Antibody Fv variants against a bacterial HPr family phosphocarrier protein

Target, the HPr family phosphocarrier protein: MKEFKYVITDAEGIHARPAGELVKAAKEFSSKITITKDGKSGDCKKIFGVMALAVKCGNEVTITVEGEDEEAAAAKIEEFMKSNM

Starting antibody Fv: VH: EVQLVQSGAEVKKPGASVKVSCKASGYTYDAYLVHWVRQAPGQGLEWIGGILVSIGLIKYRQKFQGRVTMTADTSTSTVYMELSSLRSEDTAVYYCAREDRVILPGQSDELSEVWGQGTLVTVSS VL: DVQVTQSPSSLSASVGDRVTITCRSSQSTEDLSGLIELSWYLHKPGKAPQLLIYEASNRASGVPDRFSGSGSGTDFTLTISSLQPEDFATYYCMQRVFLRSTFGQGTKVEIK

The starting site centers on a helical stretch of the target that presents the hydrophobic residues I47, F48 and M51. Heavy L33, heavy L52 and heavy R101 gather around target F48, and light F98 lies against I47, F48 and M51. Heavy I55 covers target M51 and A54, while light S33 meets target G20. Antibody residues are labelled heavy or light, all others belong to the target, and numbering is sequential along each chain. All structures and binding effects described here are computed predictions, not experimental measurements.

Round 1 combines heavy P105S/light L32E, and the modelled interaction stays about the same. In CDR-H3, heavy P105 grazes target K32 and T34, whereas the serine grazes S41. In CDR-L1, light L32 has no stable partner, and the glutamate only brushes target A16 and R17. The antibody shifts, bringing light L35 against target K24. Both mutated positions are peripheral here, which may explain the tolerance. The starting design remains the best design so far.

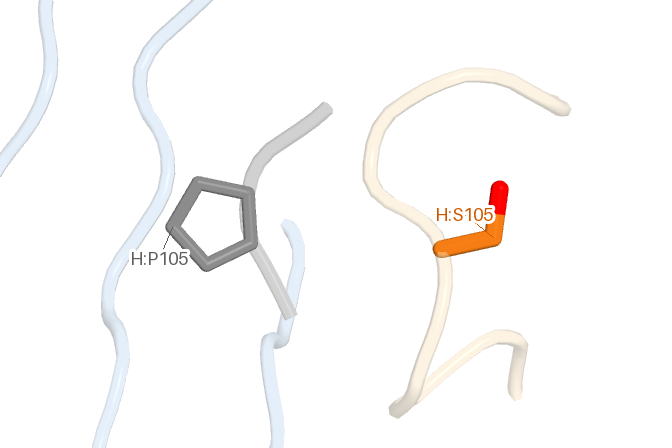
Heavy P105S, with the old binder laid onto the new pose and no target residue near enough to draw; close-ups show old side chains in gray, new ones in orange and target residues in blue. Throughout, dashed lines are the polar contacts of just the one model drawn; some don't hold up in repeat predictions, and the text doesn't count them.

Round 2 introduces light L99D, and the modelled interaction gets much weaker. The CDR-L3 leucine makes only slight contact with target F48, yet with aspartate the antibody cannot be placed reliably. A likely reason is the cost of stripping water from a charged group beside the hydrophobic patch, although there are no dependable new contacts to confirm this. The leucine stays.

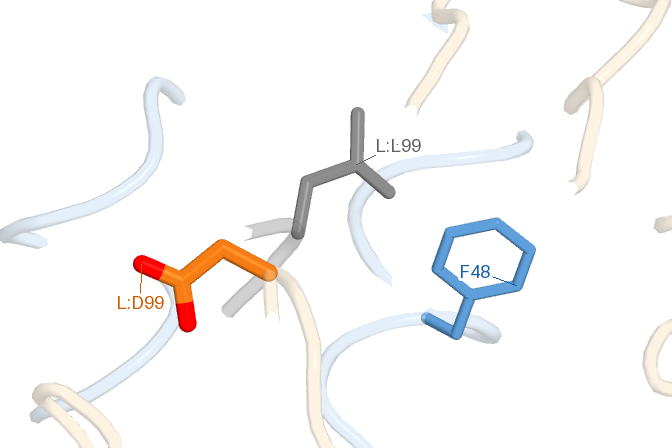
Light L99D, shown with target F48.

In round 3, light F98T weakens the modelled interaction. The CDR-L3 phenylalanine spans target I47, F48 and M51, while threonine keeps only a faint contact with F48. The smaller, more polar side chain probably leaves much of this nonpolar surface uncovered, and the mutation is dropped.

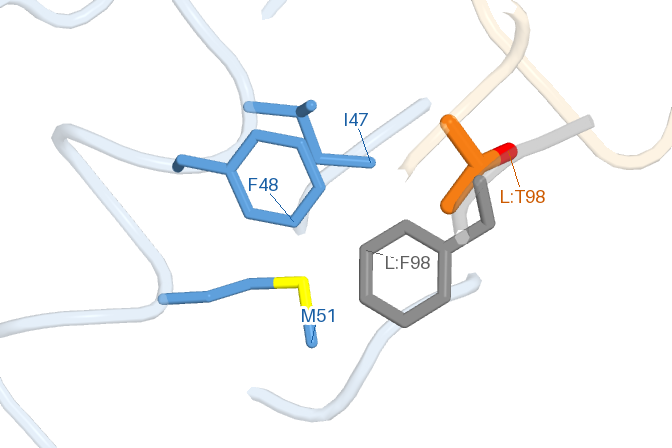
Light F98T, with target I47, F48 and M51.

Round 4 tests heavy A31G, which makes the modelled interaction much stronger. Alanine and glycine both just reach target A52 from CDR-H1, so the local contacts do not explain the gain. Elsewhere, heavy P105 settles against target G39. Losing a methyl group and gaining backbone freedom may let the heavy-chain loops seat better. This variant becomes the best design so far.

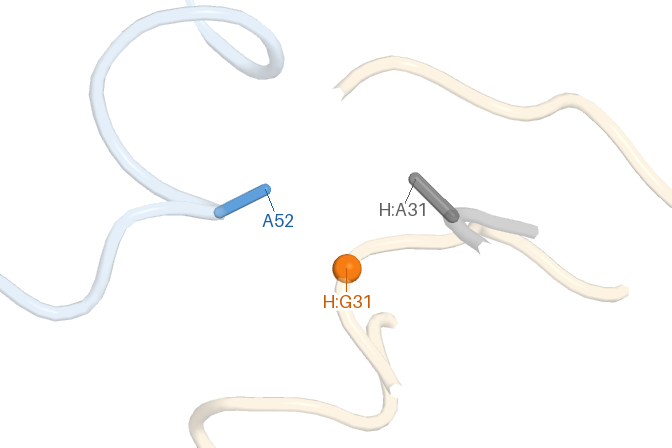
Heavy A31G, shown with target A52.

With heavy Y29I/light G34D in round 5, the modelled interaction becomes much weaker. Heavy Y29 in CDR-H1 rests against target K40, a contact that isoleucine loses. Light G34 in CDR-L1 only skims target K27, while aspartate forms a salt bridge with it. The antibody also moves: heavy I103 gains a backbone hydrogen bond with target D43, but heavy S54 loses its hydrogen bond to the A52 backbone, heavy I55 leaves M51 and heavy V102 leaves K40. The new charge pair apparently cannot offset these losses. The mutations' separate effects are unresolved, and neither is kept.

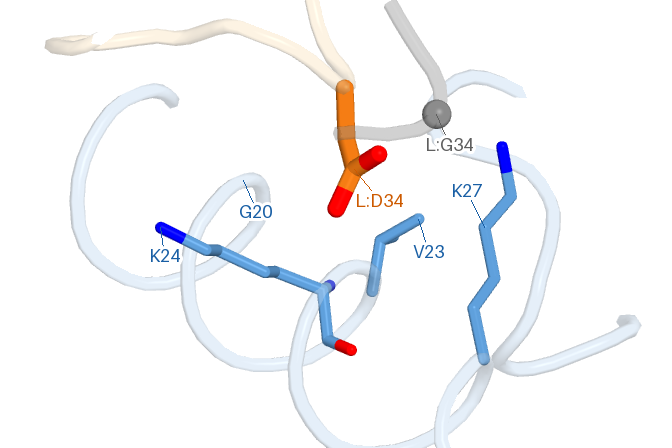
Light G34D, with target G20, V23, K24 and K27.

Round 6 pairs light S33T/light E55L and greatly weakens the modelled interaction. Light S33 now sits loosely by target G20, V23 and K24, and threonine is similarly loose by K27. The clearer change is in CDR-L2, where light E55 lies against target K46 and forms a salt bridge with it. Leucine cannot pair with that charge and hardly reaches the lysine. This is a plausible cause, though the threonine may contribute. Both mutations are discarded.

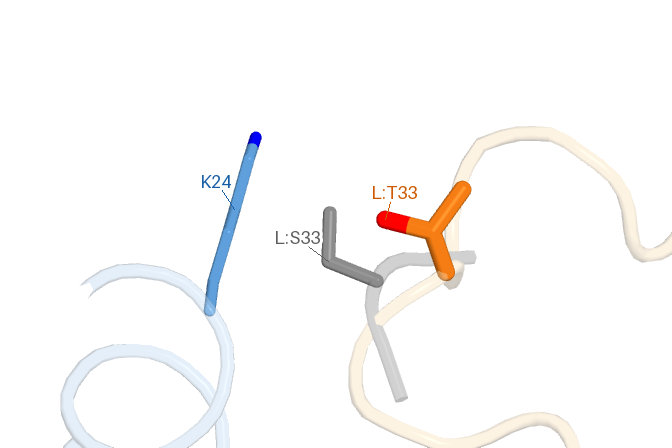
Light S33T, shown with target K24.

Round 7 makes the mutation heavy I55Y, and the modelled interaction gets weaker. The CDR-H2 isoleucine fits against target M51 and A54. Tyrosine instead contacts K40, A52 and L53 and hydrogen-bonds to the S41 backbone. In the shifted pose, heavy Y29 and heavy V102 leave target K40, and heavy S54 trades its bond to A52 for one to K40. The larger ring seems to find partners at the expense of a better overall fit, so isoleucine stays.

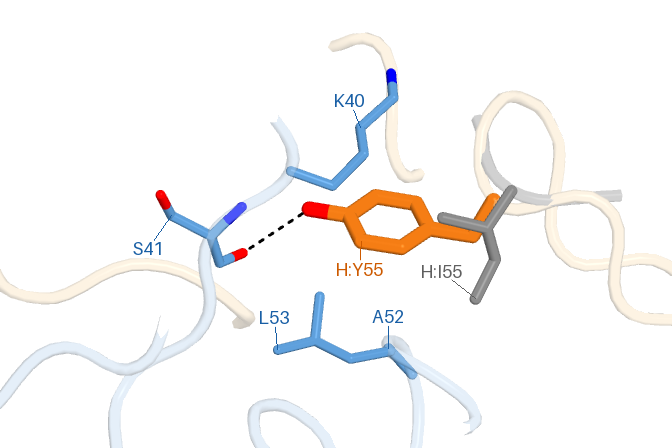
Heavy I55Y, with target K40, S41, A52 and L53 and the old binder laid onto the new pose.

Heavy V102G, in round 8, leaves the modelled interaction much weaker. The CDR-H3 valine nestles among target K40, A52 and L53, whereas glycine makes a backbone hydrogen bond to K46. As the pose changes, heavy I103 again bonds to target D43, while heavy Y29 loses K40 and heavy L52 and heavy S54 lose their contacts with A52. The branched nonpolar side chain probably anchors the loop, and it is retained.

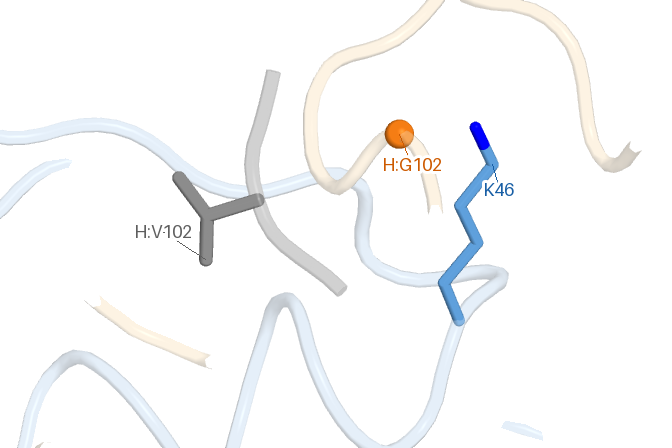
Heavy V102G, with target K46 and the old binder laid onto the new pose.

Round 9 tests light G34T, and the modelled interaction weakens sharply. Where glycine only skims target K27, threonine presses against G20, V23 and K24 and hydrogen-bonds to the G20 backbone. The antibody shifts, however, with the same losses at heavy Y29, heavy L52 and heavy S54 as in round 8. Together with round 5, this suggests that a side chain here pushes or draws the antibody out of its preferred position. Glycine is kept.

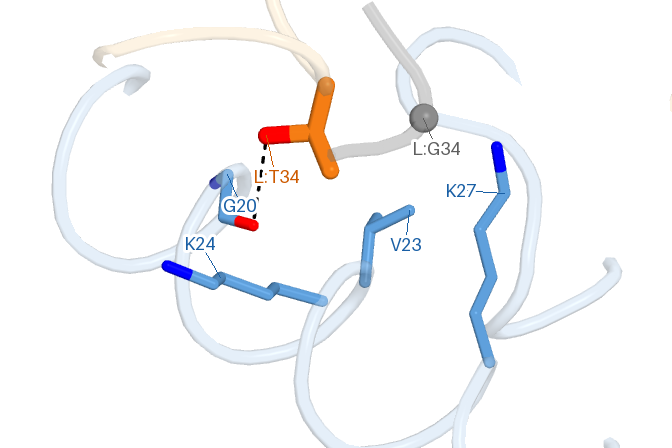
Light G34T, with target G20, V23, K24 and K27.

In round 10, light E55Q gives a weaker modelled interaction. Glutamine is close to glutamate in size but uncharged, and the salt bridge to target K46 gives way to glancing contacts with K45 and K46. This single mutation points to the value of the negative charge, consistent with round 6. The glutamate remains.

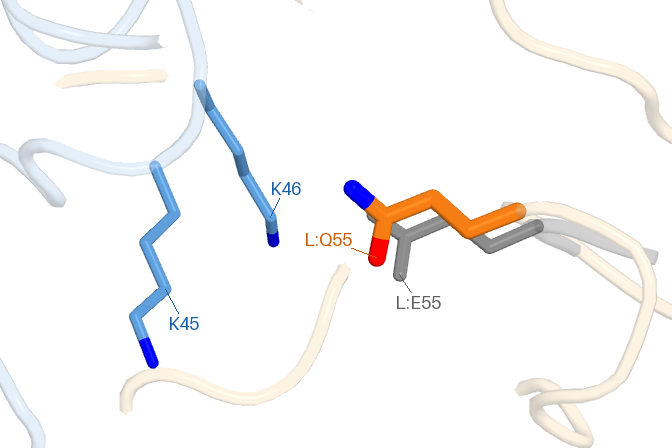
Light E55Q, with target K45 and K46.

Round 11 introduces heavy L33W, making the modelled interaction much weaker. Both leucine and tryptophan lie against target F48 from CDR-H1, but the bulkier ring appears to displace the antibody. Heavy L52 and heavy S54 lose their contacts with target A52, and heavy I55 leaves M51. New CDR-H3 contacts, including the backbone bond from heavy I103 to target D43, evidently do not compensate. The mutation is dropped.

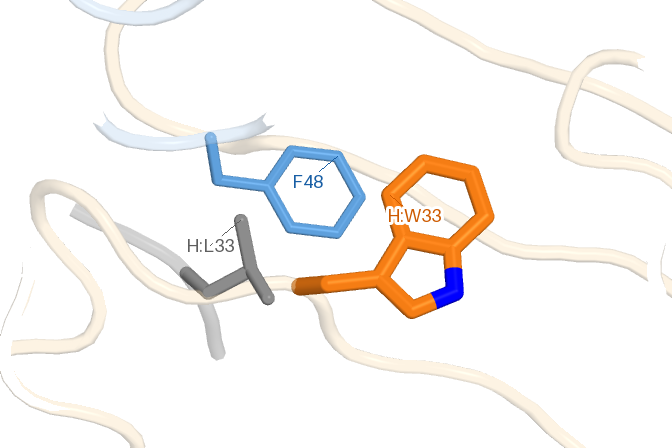
Heavy L33W, shown with target F48.

Round 12 combines heavy L57Y/heavy D109S, and the modelled interaction gets weaker. Heavy L57 in CDR-H2 leans on target F48, while tyrosine finds no lasting contact. Heavy D109 in CDR-H3 forms a salt bridge with K32 on a target strand, which the neutral serine only brushes. Either the lost nonpolar contact or the lost charge pair could be responsible, and neither mutation is carried forward.

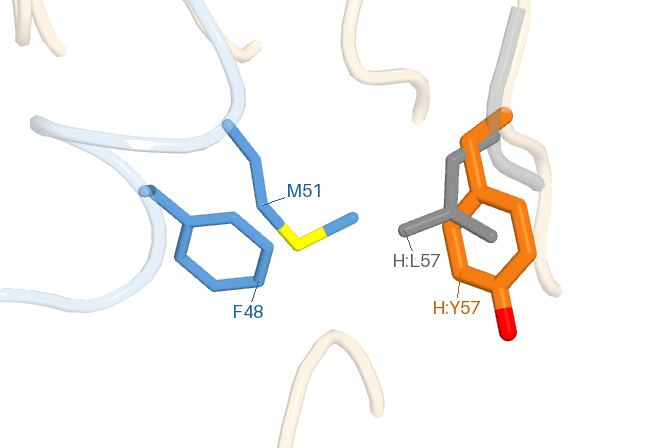
Heavy L57Y, with target F48 and M51.

With heavy V34A/heavy R101F in round 13, the modelled interaction gets stronger. Heavy position 34 has no consistent target contact as either valine or alanine. In CDR-H3, heavy R101 contacts target F48, and phenylalanine extends this coverage to K46 and G49. A neutral ring plausibly suits both the F48 ring and the hydrocarbon part of K46, and it removes a positive charge near that lysine. An indirect effect of heavy V34A cannot be excluded. Both mutations join heavy A31G in the best design so far.

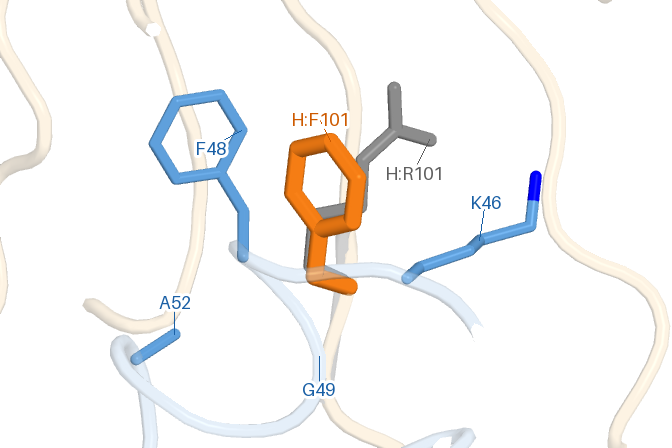
Heavy R101F, with target K46, F48, G49 and A52.

Round 14 tests heavy F101W, and the modelled interaction is essentially unchanged. Tryptophan covers target K46, F48 and G49, just as phenylalanine does. The position seems to have room for either aromatic side chain without rewarding the extra size. Phenylalanine stays.

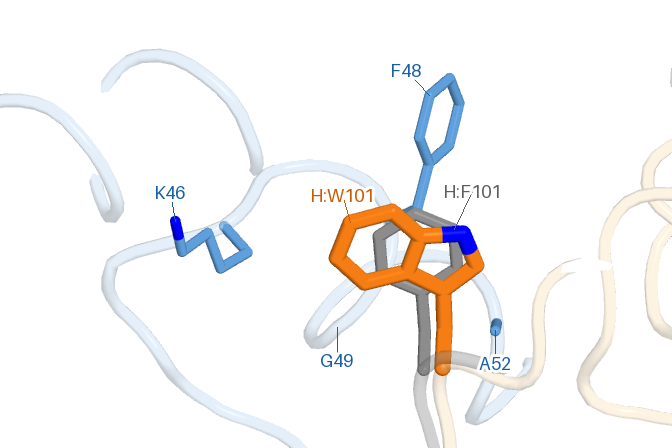
Heavy F101W, with target K46, F48, G49 and A52.

In round 15, heavy L52Y/heavy L57R makes the modelled interaction much weaker. Heavy L52 in CDR-H2 bridges target F48 and A52, while tyrosine keeps only F48. Heavy L57 by now just grazes target M51, and arginine has no stable partner. Light R96 gains contact with target F48, but heavy I55 loses A54 and light F98 loses I47. Larger, more polar residues probably disturb the fit around the hydrophobic patch, though their individual shares are unknown. Neither is kept.

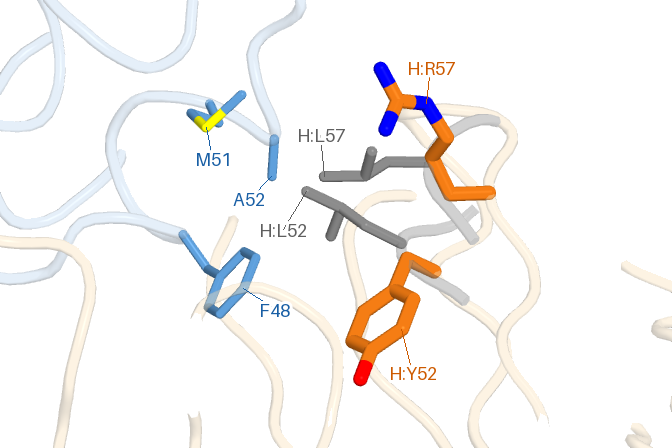
Heavy L52Y/heavy L57R, with target F48, M51 and A52.

The best design overall comes from round 13 and carries heavy A31G/heavy V34A/heavy R101F. Its modelled interaction is much stronger than that of the starting design, and its interface is predicted with confidence.

Its sequence is: VH: EVQLVQSGAEVKKPGASVKVSCKASGYTYDGYLAHWVRQAPGQGLEWIGGILVSIGLIKYRQKFQGRVTMTADTSTSTVYMELSSLRSEDTAVYYCAREDFVILPGQSDELSEVWGQGTLVTVSS VL: DVQVTQSPSSLSASVGDRVTITCRSSQSTEDLSGLIELSWYLHKPGKAPQLLIYEASNRASGVPDRFSGSGSGTDFTLTISSLQPEDFATYYCMQRVFLRSTFGQGTKVEIK

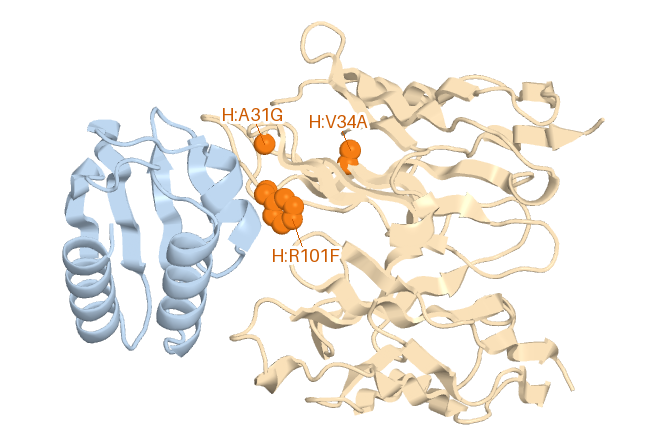
The whole final complex, with the target in pale blue, the antibody in pale orange and the side chains that differ from the start as orange spheres.

Against this target, the predictions favor a close-fitting hydrophobic enclosure around F48 and its helical neighbors. Light F98 supplies an aromatic ring across target A16, I47, F48 and M51, and heavy position 101 accepts phenylalanine or tryptophan. Aliphatic side chains complete the fit: heavy L33, heavy L52 and light L99 on target F48, heavy I55 on M51 and A54, and heavy V102 among K40, A52 and L53.

Around this core, the predictions favor acidic residues facing target lysines, most clearly light E55 opposite K46 and, less certainly, heavy D109 opposite K32. The preferred pose also holds heavy Y29 against target K40, with hydrogen bonds from heavy S54 to the A52 backbone and between the backbones of heavy I103 and target S41. Of the residues tried, glycine does best at heavy 31 and light 34.

The predictions argue against aspartate at light 99, shrinking light F98 or heavy V102, neutralizing light E55, and placing bulky rings at heavy 33 or heavy 55. They also favor preserving the overall pose over adding local contacts: every variant in which the antibody shifts and heavy S54 loses its bond to target A52 has a weaker modelled interaction, even when new hydrogen bonds or a salt bridge form.